Researcher: The target is a DUF4111 domain-containing protein from Solirubrobacter, possibly a single domain of it. Its site combines largely nonpolar strands with charged helices and loops.

Target sequence: MRDYLDELTRRLRARLGDRLLAAWMIGSSALGDFDASRSDIDVQAISSERLSPEELRALAADLSAVACPVRGLEFVLYAREDLVDPLGPAFSLNLNTGPGMDHHEGYRPDAEPRFWFTLDVAIARQHAVPLAGPHPRELLPDLPRELVVARLHDSLAWWGDYGGPQAVLAACRALAWNDIGRWLSKGEAARWAADPIADAALATRSDPHAAGPTADDVASFVDRARQRLG

Starting minibinder, 79 residues: SDDDDDDFDDDSREERNAILKEVLERLGEEHGVDDLEGEELFDAIFDIASEFYDYAKEHGLAFDDSAQEVLLDFVYALL

Modeller: All structures and binding effects here are inferred by computation, not observed. Changes always refer to binder residues.

Researcher: What does E39→Y + Y76→W do?

Modeller: Predicted binding is reduced. In helix 2, Y39 trades a salt bridge with target R205 for packing and a hydrogen bond to target D33's backbone. In helix 3, W76 still lies against target R2 and L5 but loses the hydrogen bond to D6. The starting design remains the parent sequence, the best so far.

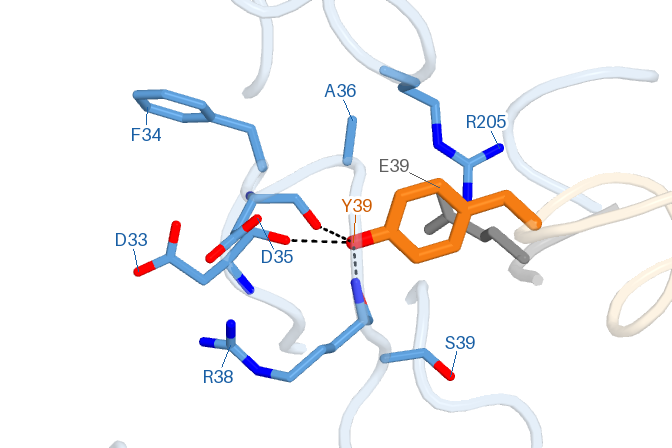
E39→Y near target D33, R38 and R205, with the old side chain gray, the new one orange and target residues blue. Dashes in these pictures mark polar contacts in a single prediction; only those that persist from model to model count as bonds in the text.

Researcher: And G38→V + F46→Y + Y53→F?

Modeller: This candidate comes out far behind in the prediction, with no reliable placement on the target. The parent's F46, in helix 2, nestles against target M25 to G27 and H127 to V129. A hydroxyl may be costly to bury there, though the other changes could contribute.

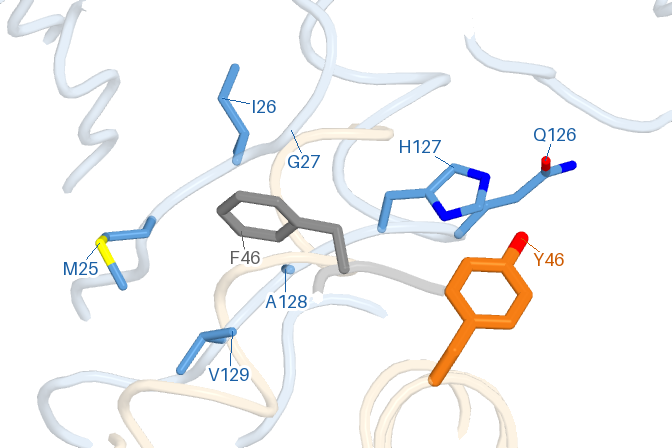
F46→Y overlaid on the parent's pose, near target M25, I26 and V129.

Researcher: What about D6→A + F42→M + S50→E?

Modeller: Predicted binding is improved, making this the parent sequence. In helix 2, S50 hydrogen-bonds to target R137 and the backbone of Q126; E50 instead rests against Q126 and forms a salt bridge with R137. That charge pairing plausibly helps, but it isn't isolated. M42 gives up contact with target S39, and loop position 6 has no lasting contact either way.

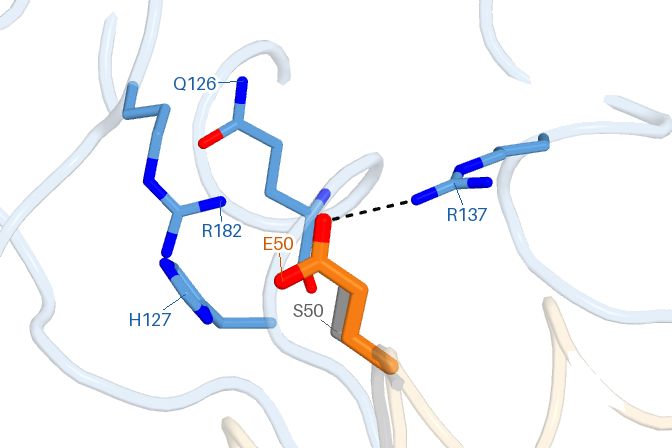
S50→E beside target Q126, R137 and R182.

Researcher: How does D47→H + D54→W fare?

Modeller: It is predicted to stabilize the complex, and both helix 2 changes carry forward. D47 sits near the like charge of target E188, whereas H47 hydrogen-bonds to it, probably relieving repulsion. W54 replaces a salt bridge to target R137 with packing, and binder E50 also loses its bridge to that arginine.

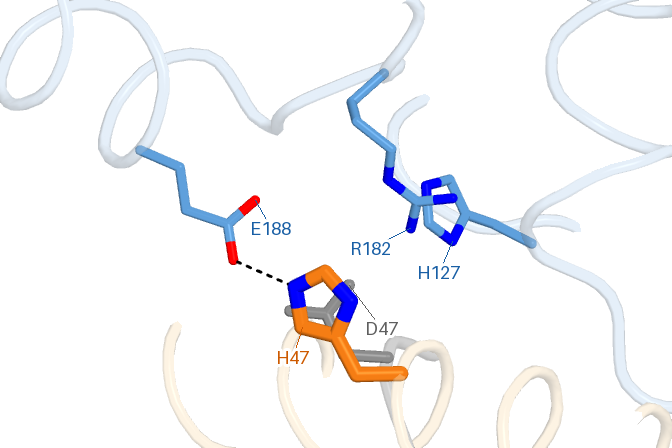
D47→H beside target H127, R182 and E188.

Researcher: What happens with Y76→D + L79→K?

Modeller: Predicted binding is reduced, so the parent stays. D76 keeps contact with target R2 but loses L5 and the hydrogen bond to D6. At the binder's tail, K79 only grazes target M1, where leucine fits snugly. Charged side chains may be poor substitutes for this nonpolar packing.

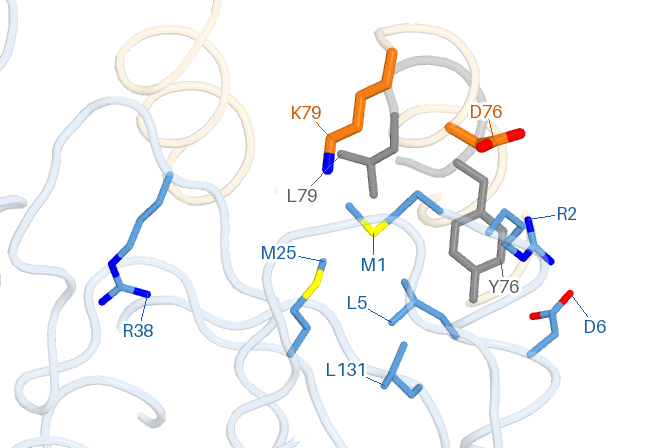
Y76→D + L79→K near target M1, R2, L5 and D6.

Researcher: And D73→S + Y76→D + L79→F?

Modeller: It comes out behind in the prediction and is dropped. F79 preserves contact with target M1, but D76 again loses target L5 and D6, while S73, in helix 3, forfeits a salt bridge with target R2. New packing elsewhere apparently doesn't compensate.

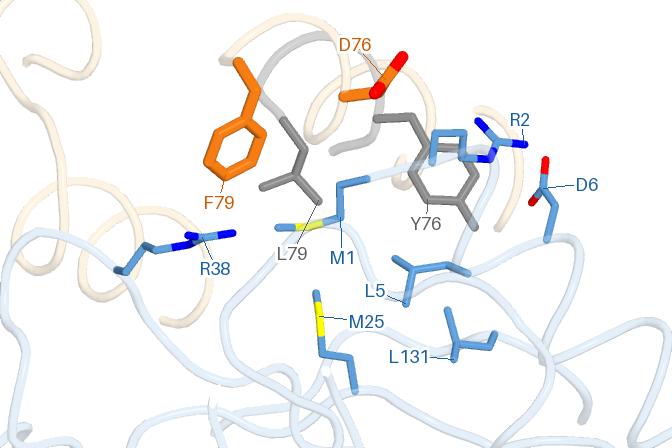
Y76→D + L79→F near target M1, R2, L5 and D6.

Researcher: What does E39→L + Q68→M + D73→L give?

Modeller: Predicted binding is sharply reduced, so none is kept. The leucines remove salt bridges with target R205 and R2. In helix 3, M68 still meets target P130 but lacks glutamine's hydrogen bond to the backbone of target G133. The combined loss of polar contacts is the likely cost.

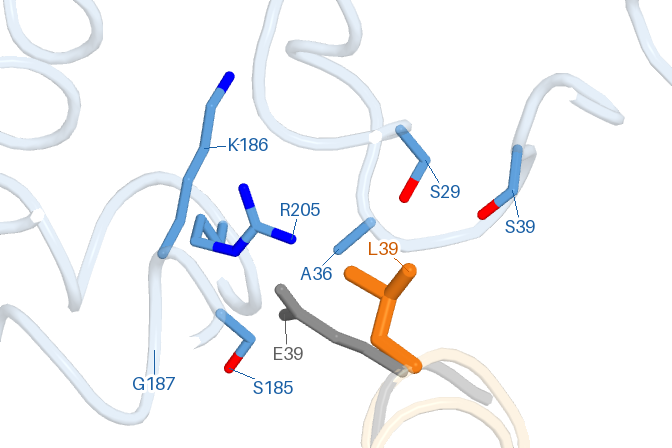
E39→L near target S39 and R205.

Researcher: How about Y53→F + Y76→A?

Modeller: The pair is predicted to destabilize the complex and is set aside. In helix 2, F53 stays against target H135 and R137 but has no hydroxyl to bond with E138. A76 no longer reaches target L5 or D6. Binder K57 also loses its salt bridge with target E138.

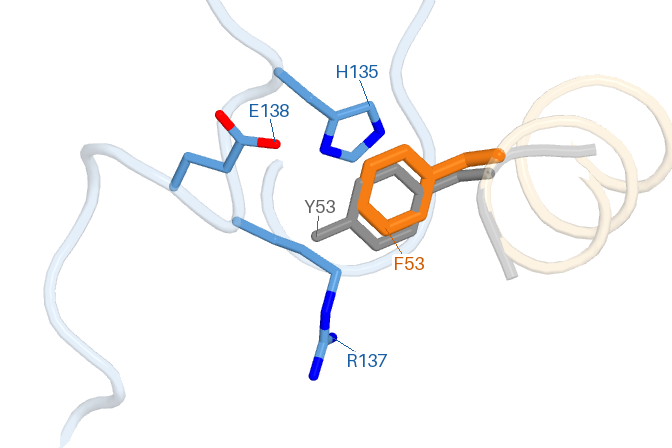
Y53→F beside target H135, R137 and E138.

Researcher: And E50→H + F63→V?

Modeller: The parent stays ahead in the prediction. H50 hydrogen-bonds to target Q126's backbone but loses the salt bridge that E50 now makes with target R182, suggesting an acid suits this spot. Binder K57's bridge is lost too. Loop position 63 makes no steady contact before or after.

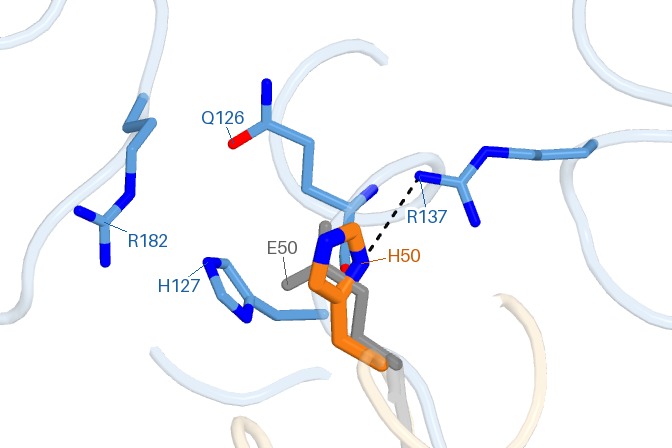
E50→H beside target Q126, R137 and R182.

Researcher: What follows from G38→S + F46→L?

Modeller: Predicted binding is greatly reduced, and the parent stands. The candidate has no dependable bound arrangement, so its contacts can't explain the result. Loop residue G38 has no steady target contact, so I suspect leucine fills the F46 site poorly, although losing glycine could also strain the loop.

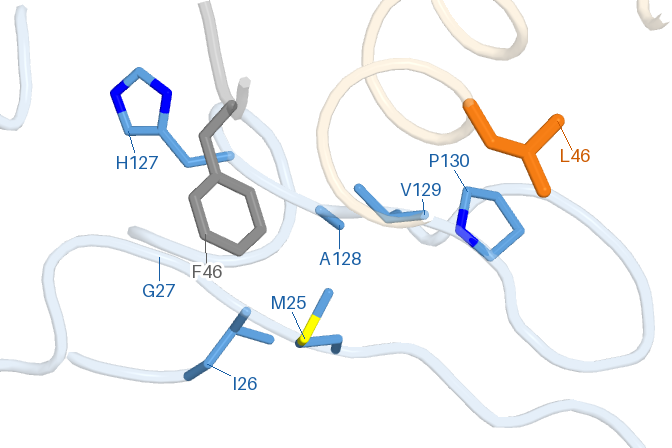
F46→L overlaid on the parent's pose, near target M25, H127 and V129.

Researcher: What about V75→P + Y76→M + L79→F?

Modeller: It falls far behind in the prediction and is discarded. P75 loses valine's contact with target V129, and proline may disrupt helix 3. M76 retains target R2 but not L5 or D6, while F79 still meets target M1.

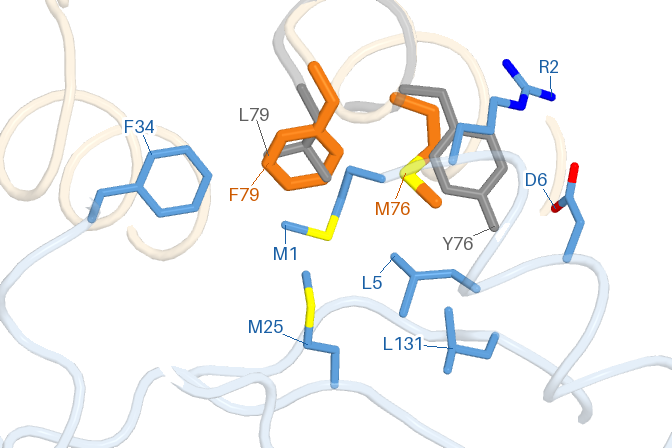
Y76→M + L79→F near target M1, R2, L5 and D6.

Researcher: How does F46→V + E50→Y compare?

Modeller: Predicted binding is reduced, so neither carries forward. Of the broad target patch that phenylalanine covers, the smaller V46 keeps only H127. Y50 hydrogen-bonds to target R137 but gives up the salt bridge with R182. Either loss could matter.

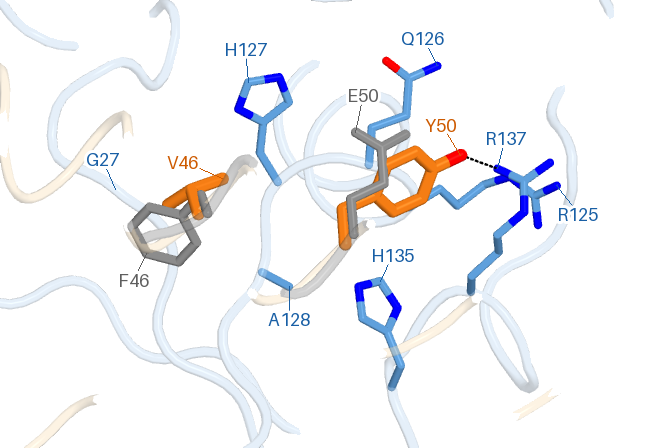
F46→V + E50→Y near target Q126, H127 and R137.

Researcher: And I45→R + F46→I + A49→S?

Modeller: These are predicted to destabilize the complex severely, leaving no trustworthy pose, and are dropped. In the parent's helix 2, I45 and A49 lightly brush target V129. Making both polar while removing the F46 ring may undermine the interface's nonpolar center.

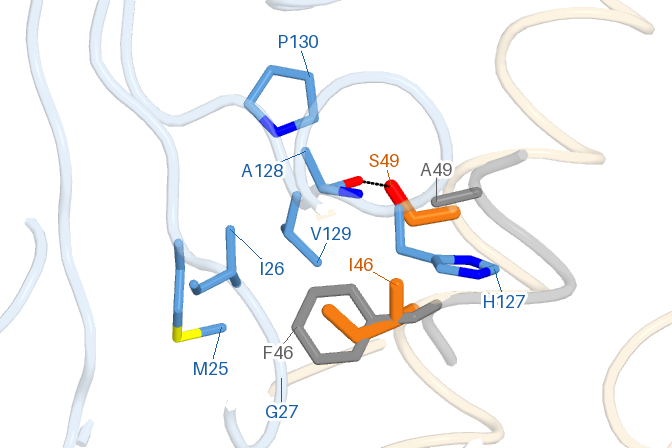
F46→I + A49→S overlaid on the parent's pose, near target M25, A128 and V129.

Researcher: What does Y53→M + D73→E + V75→L do?

Modeller: The parent remains far ahead in the prediction, and this candidate's placement is too uncertain to read contacts from. Methionine cannot reproduce tyrosine's hydrogen bond to target E138, and the longer E73 and L75 might fit poorly against target R2 and V129, but the cause is unresolved.

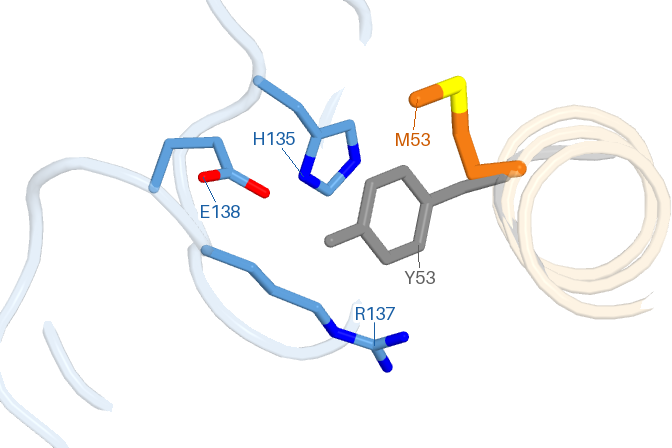
Y53→M near target H135, R137 and E138.

Researcher: How about W54→D + K57→R + L72→V?

Modeller: Predicted binding is reduced, so the parent holds. Binder D54 and E50 regain salt bridges with target R137, but R57, in helix 2, loses lysine's bridge to target E138. In helix 3, V72 loses leucine's faint contact with target L131. These mixed effects don't clearly explain the decline.

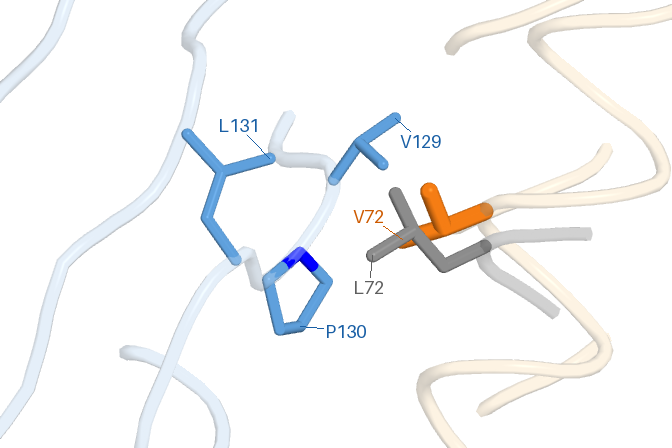
L72→V beside target V129, P130 and L131.

Researcher: And W54→D + K57→V + Q68→R?

Modeller: This comes out ahead in the prediction and becomes the parent sequence. R68 keeps glutamine's contacts with target P130 and G133 and extends along L131 and A132, despite the like charge of nearby target R13. V57 loses the bridge to target E138, but binder D54 and E50 both pair with target R137, and binder F63 settles against target P130 and H135. The added packing may help, since the previous candidate gains the same R137 bridges yet falls behind.

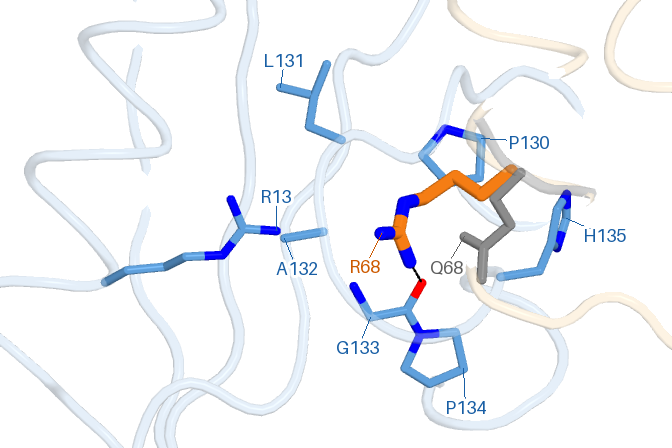
Q68→R near target R13, P130, L131, A132 and G133.

Researcher: Which design is best overall?

Modeller: That one, with predicted binding greatly improved over the start. It carries D6→A + F42→M + D47→H + S50→E + K57→V + Q68→R, with position 54 back to aspartate, and its interface is confidently predicted.

Final sequence: SDDDDADFDDDSREERNAILKEVLERLGEEHGVDDLEGEELMDAIFHIAEEFYDYAVEHGLAFDDSAREVLLDFVYALL

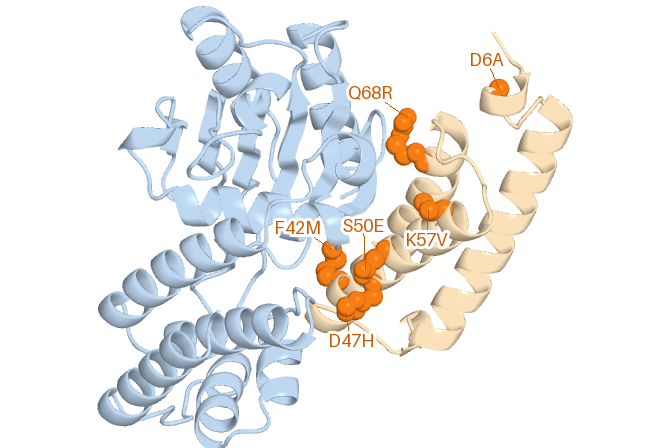
The final complex, with the target pale blue, the binder pale orange and side chains that differ from the start as orange spheres.

Researcher: What does this target want from a binder?

Modeller: Every candidate combines changes, so individual preferences are inferences. The predictions favor aromatic anchors: F46 against the target's strands, and Y53 and Y76, whose rings pack while their hydroxyls reach target E138 and D6. Nonpolar V75 and L79 cover target V129 and M1.

Around these, they favor acids facing target arginines: E39 for R205, E50 for R137 and R182, and D54 for R137. Position 47 appears to suit a hydrogen-bonding side chain rather than an acid beside target E188, and position 68 a long one that can also bond to target G133's backbone. They argue against shrinking or hydroxylating F46, replacing either anchoring tyrosine, putting proline in helix 3, or trading several polar contacts for nonpolar side chains at once.